User: How can a nanobody grip a mostly helical surface where acidic and polar side chains sit among a few hydrophobic ones? The target is a gammaproteobacterial [acyl-carrier-protein] S-malonyltransferase, or a portion of it.

The target sequence: MKKFAMVFPGQGSQSVGMLAELATEYPIIIETFNQASDVLGYDLWKLVQQGPAEELNKTWQTQPALLAASVAIYRVWQENILI

The starting nanobody: QVQLVESGGGLVQAGGSLRLSCAASGNIDRSHVVGWYRQTPGSQRELVATIIIFRDGSAGNTNYVDSVKGRFTISGDNAKNTVYLQMSSLKPEDTAVYYCNLVYYDARLGRDINYWGQGTQVTVSS

In silico complex, binder last:
Amino acid sequence: MKKFAMVFPGQGSQSVGMLAELATEYPIIIETFNQASDVLGYDLWKLVQQGPAEELNKTWQTQPALLAASVAIYRVWQENILI
Amino acid sequence: QVQLVESGGGLVQAGGSLRLSCAASGNIDRSHVVGWYRQTPGSQRELVATIIIFRDGSAGNTNYVDSVKGRFTISGDNAKNTVYLQMSSLKPEDTAVYYCNLVYYDARLGRDINYWGQGTQVTVSS
């Protein structure tokens, strides 16, 4: 079994429009944000795509946005590399 | 269940314009991707453009393949549940059947769910 580690970005690496191009190729990215939105009670994906950056940069938005982004990237890797 | 109906295809001279429409019926209470693809006989369908549609039906980010950048524009009309492809500066190589696609990931099934329209013919004469 090959050993590897996955590293995930911390606060400050979020940006308006992040993952937009990749999400058109891998719909699981959008669905991961839909799942986060269901828990949060607002549309996290829309916030990440359209901002405003001022709102996205607030800690209580940044943390779920980066967690959802990290989980989404991991899911893309898991679904597409292992197949 | 979602149904997609394309319209707006036809015959046009090179340098001309057409606007394709993709009207969606049915409800998706989730963000998803709508795309236009095209296909010539003997080839696989190829992507032309995509647009993200948010949960509230509003339109988000667009992407285009290089061969159509600056000539084609994809857009959405939330009120009509319709996505458009405005094609300008048409070339004979744009001749194809154009298909509308709607895709989302179904977490219960663990896979993408794709809906396709029946296609609309675009013919560009030289």

Expert: Burying nonpolar surface generally helps, provided the polar groups buried with it find partners. All structures and binding effects here are computed, not measured. Numbering runs sequentially along each chain, not by an antibody scheme. Each round makes replacements in the binder and is compared with the reference, the best design so far.

User: The first round puts valine in place of Tyr105, in CDR3. The tyrosine lies against the target's Pro27, Ile28 and Glu31 and hydrogen bonds to its Glu79. Does the variant gain or lose affinity?

Expert: It is predicted to lose affinity, and no reliable binding geometry emerges. Valine probably lacks the reach to cover that patch, and it has no hydroxyl for Glu79.

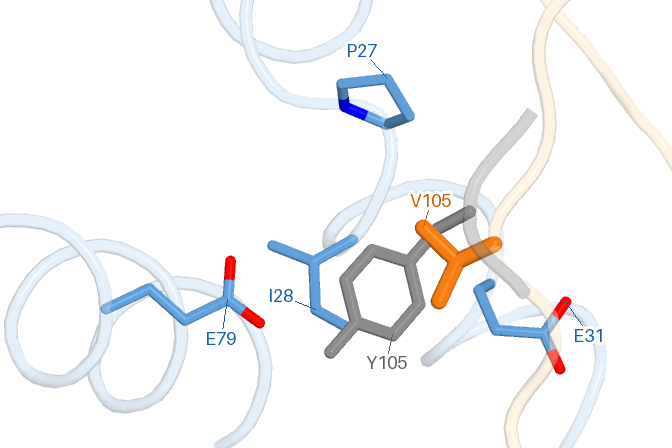
Valine in place of Tyr105 by the target's Pro27, Ile28, Glu31 and Glu79, with the old side chain gray, the new one orange and target residues blue. Throughout, dashed lines are the polar contacts of just the one model drawn; some don't hold up in repeat predictions, and the text doesn't count them.

User: Next come aspartate in place of Ile52 and arginine in place of Ser58, both in CDR2. The isoleucine touches the target's Thr24 and Trp45, and the serine hydrogen bonds to its Lys46. Is this an improvement?

Expert: No, a large predicted step backward, with the binder's placement uncertain. A carboxylate against tryptophan and an arginine beside lysine could each be costly, but their effects cannot be separated.

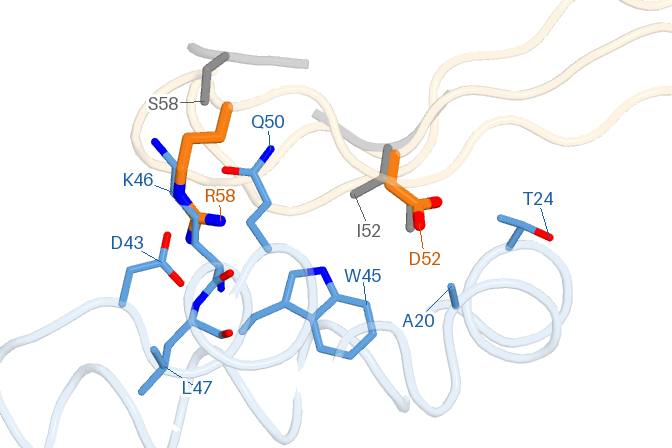
Aspartate in place of Ile52 and arginine in place of Ser58, laid onto the reference pose near the target's Thr24, Trp45 and Lys46.

User: What is the net effect of serine in place of Asp29, a CDR1 residue with no lasting target contact?

Expert: Essentially none is predicted. Serine also stays clear of the target, which may explain why the charge matters little. The starting design remains the reference.

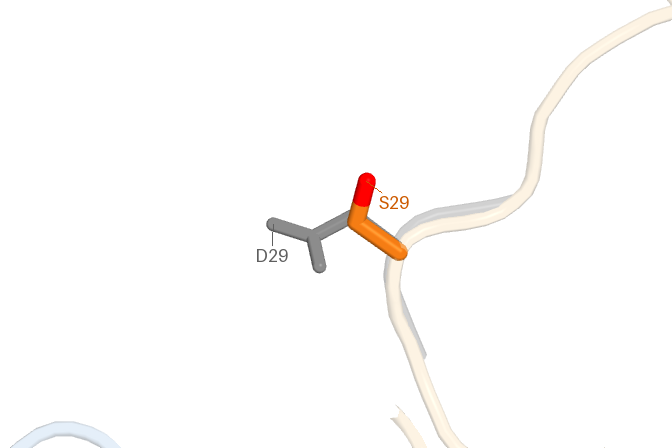
Serine in place of Asp29, with no target residue close enough to draw.

User: Suppose I order tyrosine in place of Ile52 with arginine in place of Val103. The isoleucine meets the target's Thr24 and Trp45, and the CDR3 valine its Pro27. Is binding better or worse?

Expert: Neither; the prediction is about the same. Tyrosine touches the target's Ala20, Thr24, Ile30, Trp45 and Gln49 and hydrogen bonds to the Ala20 backbone. Arginine keeps the Pro27 contact and bonds to the Thr24 backbone. However, the binder's Val33, Thr50 and Asn61 lose their contacts, so gains and losses may cancel. Neither replacement is kept.

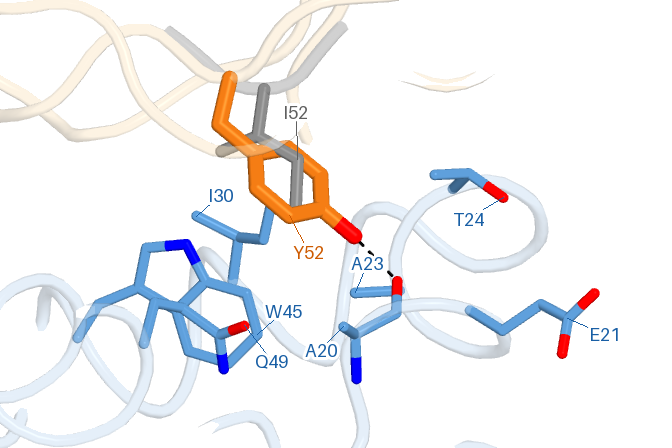
Tyrosine in place of Ile52 among the target's Ala20, Thr24, Ile30, Trp45 and Gln49.

User: True or false: leucine in place of Tyr105, the ring by the target's Pro27, Ile28 and Glu79, weakens binding.

Expert: True, it is predicted to bind less well, without a dependable pose. Leucine is larger than valine yet also falls short, suggesting that the site wants the ring, its hydroxyl or both.

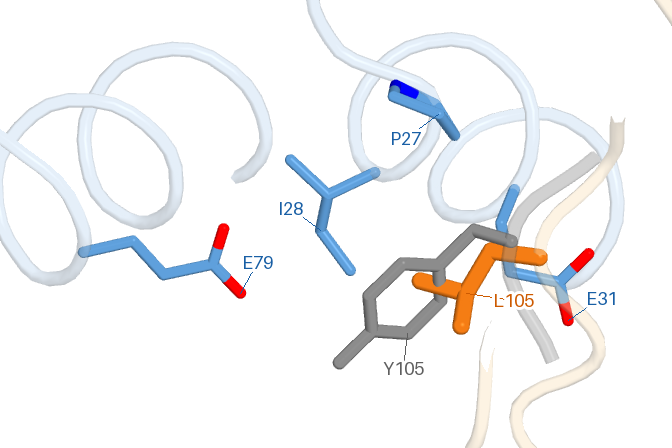
Leucine in place of Tyr105 by the target's Pro27, Ile28, Glu31 and Glu79.

User: Phe54, in CDR2, rests against the target's Trp45, Lys46, Gln49 and Gln50. What does arginine in place of Phe54 do?

Expert: It severely impairs predicted binding, and the complex no longer has a clear arrangement. Losing a hydrophobic ring while adding positive charge near Lys46 is a plausible cause.

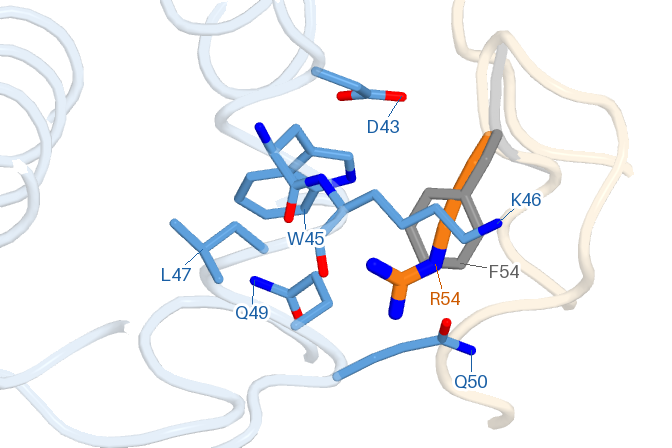
Arginine in place of Phe54, laid onto the reference pose near the target's Trp45, Lys46, Gln49 and Gln50.

User: With leucine in place of Ile52, which contacts the target's Thr24 and Trp45, is affinity gained or lost?

Expert: It is gained in the prediction, and this becomes the reference. Leucine keeps Trp45 and trades Thr24 for Gln49, while the binder's Arg30 loses some packing against the target's Glu31. Branching farther from the backbone may let the same hydrophobic bulk fit better.

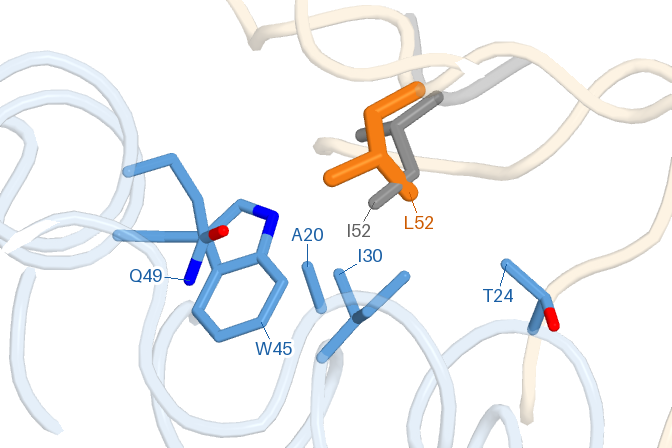
Leucine in place of Ile52 near the target's Thr24, Trp45 and Gln49.

User: In CDR1, Ser31 makes a backbone hydrogen bond with the target's Asn34, and Val33 touches its Thr24. Is glycine in place of Ser31 with tyrosine in place of Val33 an improvement?

Expert: No, a predicted step backward. Glycine only grazes the target's Ile30 and Asn34, without the hydrogen bond. Tyrosine reaches Ala23, Thr24 and Ile30, but the binder's Thr50, Leu52 and Asn61 each give up a contact. A looser loop or crowding by the ring could be responsible.

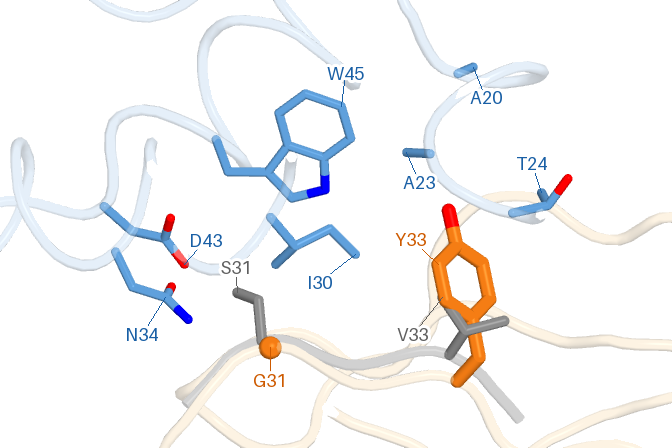
Glycine in place of Ser31 and tyrosine in place of Val33 near the target's Ala23, Thr24, Ile30 and Asn34.

User: What is the net effect of proline in place of Ser58 and valine in place of Tyr104? The serine bonds to the target's Lys46, and the CDR3 tyrosine just brushes its Pro27.

Expert: A net loss in predicted binding. Proline cannot supply the serine's hydrogen bond, and valine remains marginal at Pro27. The binder's Asp56 also comes close to the target's like-charged Asp43, and binder Thr50 and Asn61 lose contacts. CDR2 may be distorted, though either replacement could contribute.

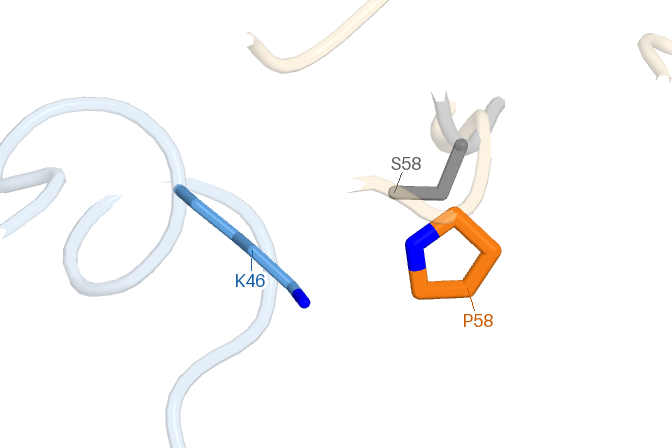
Proline in place of Ser58 beside the target's Lys46.

User: I could order leucine in place of Phe54 with valine in place of Tyr105, changing the rings that meet the target's Trp45 and Pro27, respectively. Better or worse?

Expert: Far worse by prediction, with no trustworthy pose. The valine was already unfavorable alone. The larger drop hints that leucine adds to the damage, though the reference has changed since then.

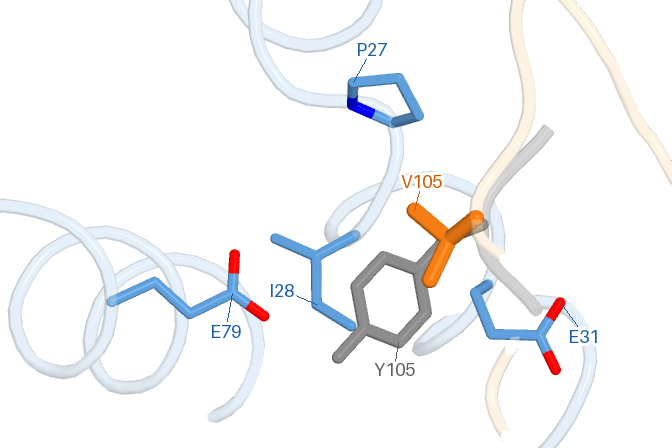
Valine in place of Tyr105 by the target's Pro27, Ile28, Glu31 and Glu79.

User: Take glutamate in place of Ser31 and threonine in place of Ser58, whose partners are the target's Asn34 and Lys46, respectively. True or false: binding weakens.

Expert: True, as modelled. Threonine preserves the bond to Lys46. Glutamate touches the target's Ile30 and Trp45, but loses the Asn34 bond and sits near Asp43. Repulsion makes it the likelier culprit, although it is not tested alone.

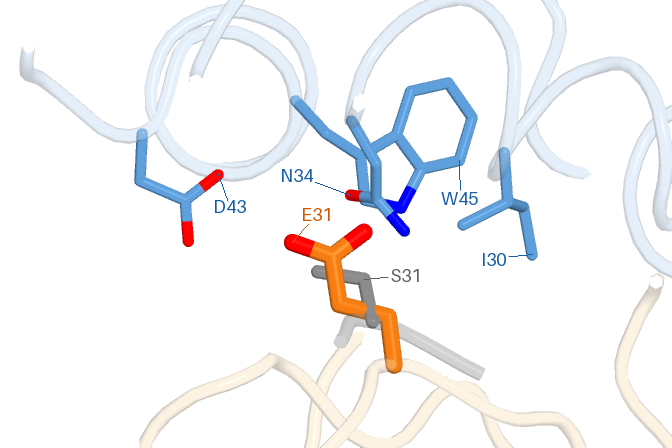
Glutamate in place of Ser31 near the target's Ile30, Asn34, Asp43 and Trp45.

User: What does alanine in place of Val103, which leans on the target's Pro27, do to binding?

Expert: It enhances predicted binding and joins Leu52 in the reference. Alanine hardly reaches Pro27, but the binder's Arg55 gains a hydrogen bond to the backbone of the target's Asn34. Removing branched bulk near the backbone may let the binder settle differently.

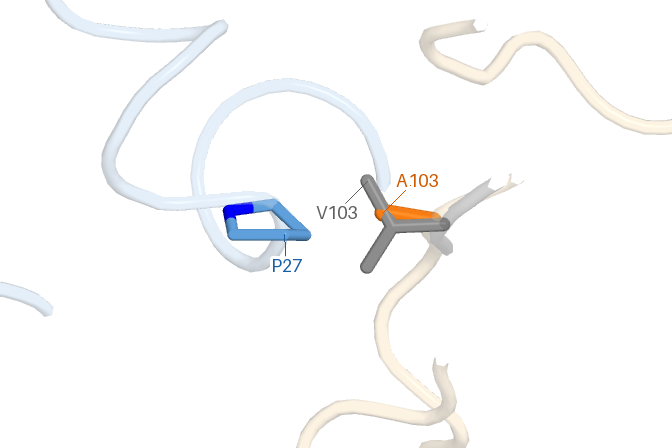
Alanine in place of Val103 beside the target's Pro27.

User: Now proline in place of Ser31 and serine in place of Asp56. Ser31 bonds to the target's Asn34 and touches its Trp45, while Asp56 forms a salt bridge with its Lys46. Is affinity gained or lost?

Expert: Much of the predicted affinity is lost, and the docking becomes uncertain. Proline restricts the backbone and removes its amide hydrogen, while serine cannot form a salt bridge. Either could matter.

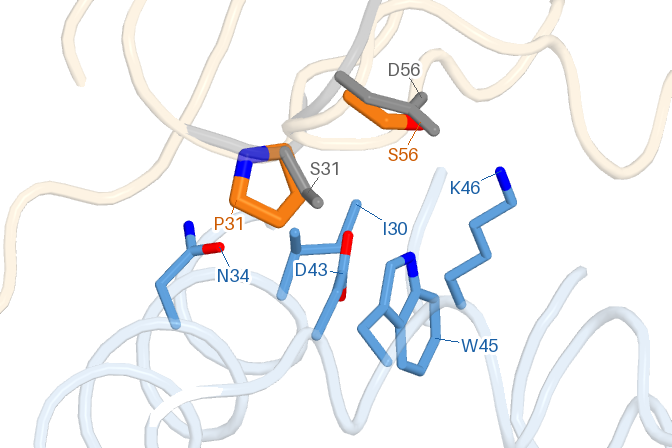
Proline in place of Ser31 and serine in place of Asp56, laid onto the reference pose near the target's Asn34, Trp45 and Lys46.

User: Ala103 only skims the target's Pro27. Is isoleucine in place of Ala103 an improvement?

Expert: No, it is a computed step backward. Isoleucine restores packing against Pro27, but the binder's framework residue Asn61 loses a hydrogen bond to the target's Gln49. As with valine, branching near the backbone seems to cost more elsewhere than it earns locally.

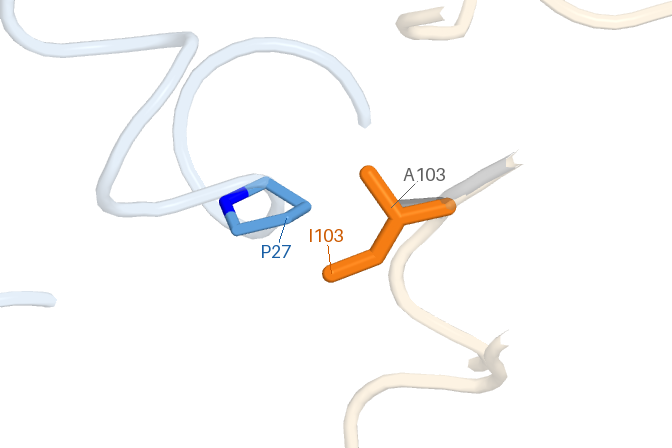
Isoleucine in place of Ala103 beside the target's Pro27.

User: What is the net effect of methionine in place of Val34 with phenylalanine in place of Tyr104? The CDR1 valine has no persistent target contact, and the tyrosine grazes the target's Pro27.

Expert: A net gain in predicted binding, so both enter the reference. Methionine stays off the target and phenylalanine still only grazes Pro27. The contacts do not explain the gain, and neither replacement can be credited alone.

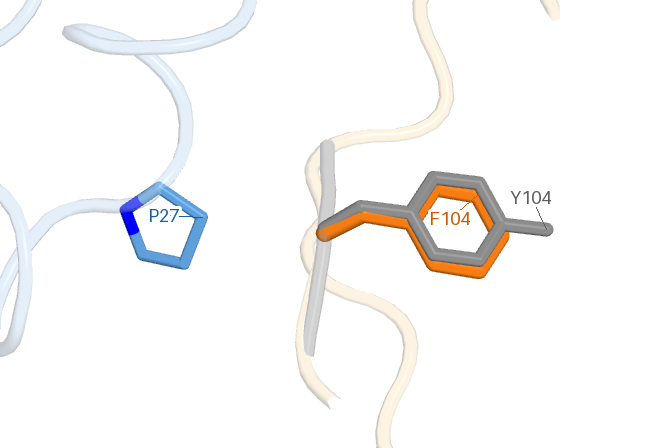
Phenylalanine in place of Tyr104 near the target's Pro27.

User: Ser58 hydrogen bonds to the target's Lys46. If I order aspartate in place of Ser58, is binding better or worse?

Expert: Neither; it is expected to be about the same, and serine stays. Aspartate forms a salt bridge with Lys46, but the binder's Asp56 already pairs with that lysine. A second charge may barely repay the cost of shedding water.

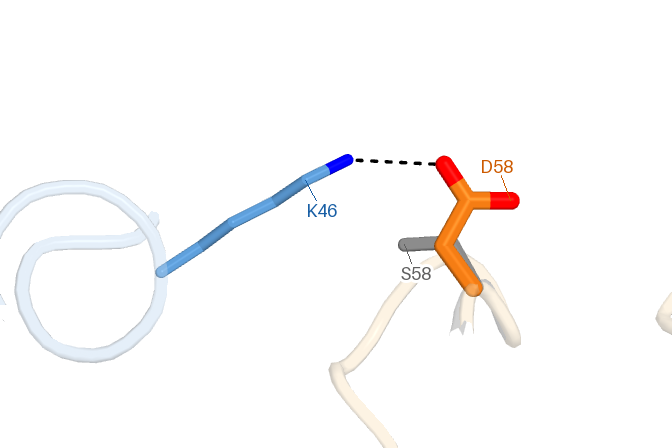
Aspartate in place of Ser58 beside the target's Lys46.

User: True or false: isoleucine in place of Leu52, which contacts the target's Trp45 and Gln49, leaves the binder weaker.

Expert: True, and the predicted drop is large. Isoleucine keeps only Trp45. In the binder's framework, Asn61 loses its hydrogen bonds to the target's Gln49 and Gln50, and Asn63 loses contact with its Glu21. The shape at position 52 appears to influence how the neighboring framework sits.

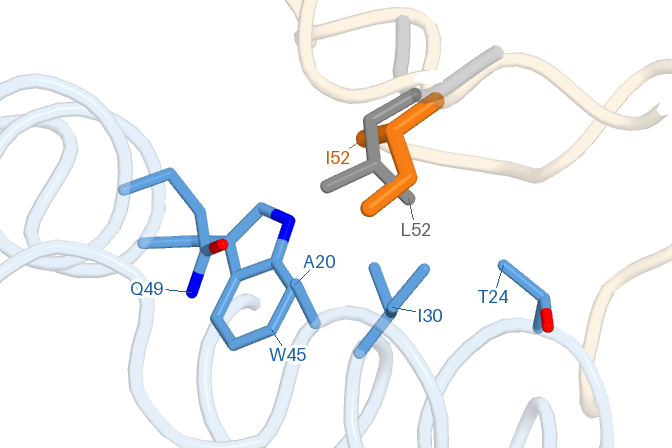
Isoleucine in place of Leu52 near the target's Trp45 and Gln49.

User: What does asparagine in place of Tyr105 do together with tyrosine in place of Asp112? Tyr105 covers the target's Pro27, Ile28 and Glu31 and bonds to its Glu79; Asp112, also in CDR3, touches Pro27.

Expert: The pair greatly impairs predicted binding and leaves the pose unresolved. Losing Tyr105 is a likely cause, given the earlier rounds, but the new ring at 112 may contribute.

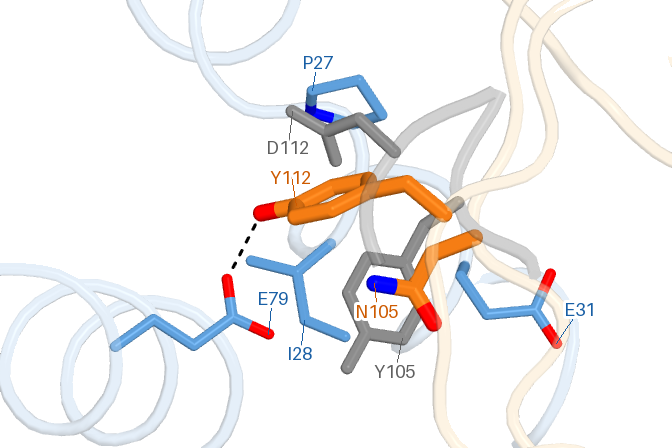
Asparagine in place of Tyr105 and tyrosine in place of Asp112 near the target's Pro27, Ile28, Glu31 and Glu79.

User: Does tyrosine in place of Phe54, the ring against the target's Trp45, Lys46, Gln49 and Gln50, gain or lose affinity?

Expert: It loses predicted affinity, so phenylalanine stays. Tyrosine keeps those contacts and adds a hydrogen bond to Gln50. The binder's Arg30 gains packing against the target's Glu31, while binder Asn63 parts from target Glu21. Accommodating the hydroxyl may shift the binder or cost more than the bond returns.

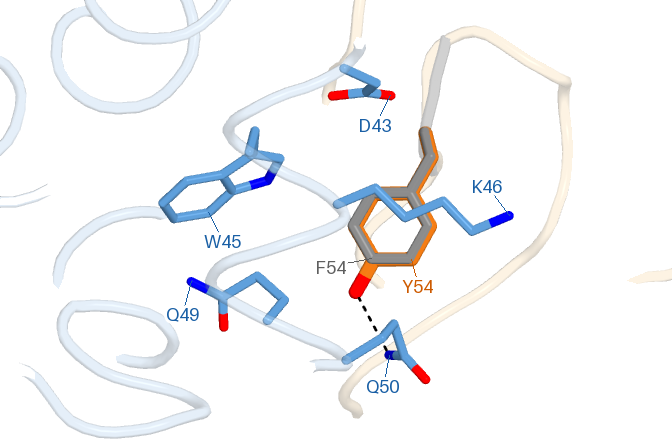
Tyrosine in place of Phe54 among the target's Trp45, Lys46, Gln49 and Gln50.

User: Which design comes out best overall?

Expert: The one carrying Met34, Leu52, Ala103 and Phe104. It is predicted to bind far better than the starting nanobody, with a confidently modelled interface.

Its sequence: QVQLVESGGGLVQAGGSLRLSCAASGNIDRSHVMGWYRQTPGSQRELVATILIFRDGSAGNTNYVDSVKGRFTISGDNAKNTVYLQMSSLKPEDTAVYYCNLAFYDARLGRDINYWGQGTQVTVSS

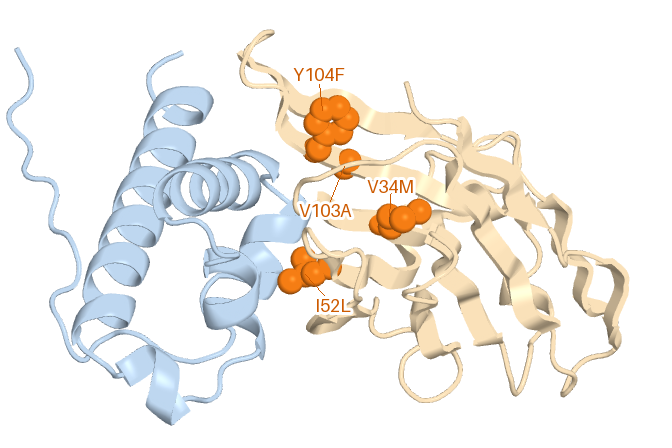
The final complex, with the target pale blue, the binder pale orange and the side chains that differ from the start as orange spheres.

User: What does this target want from a binder?

Expert: The predictions favor two aromatic anchors: binder Phe54 against the target's Trp45, Lys46, Gln49 and Gln50, and binder Tyr105 over its Pro27 and Ile28, with a hydroxyl for Glu79. They prefer leucine to isoleucine at binder position 52, and alanine to valine or isoleucine at 103. Met34 and Phe104 are favored as a pair, for reasons the contacts do not reveal.

Polar partners surround the anchors. The binder's Arg30 and Arg55 pair with the target's Glu31 and Asp38, although neither is varied here. Binder Ser31 bonds to target Asn34, binder Asp56 and Ser58 to target Lys46, and binder Asn61 to target Gln49 and Gln50.

The predictions disfavor replacing either anchor. Less certainly, since these come from paired replacements, they disfavor acids at binder positions 31 and 52, proline at 31 or 58, and arginine at 58. An added contact does not by itself improve predicted binding, especially when it disturbs those already in place.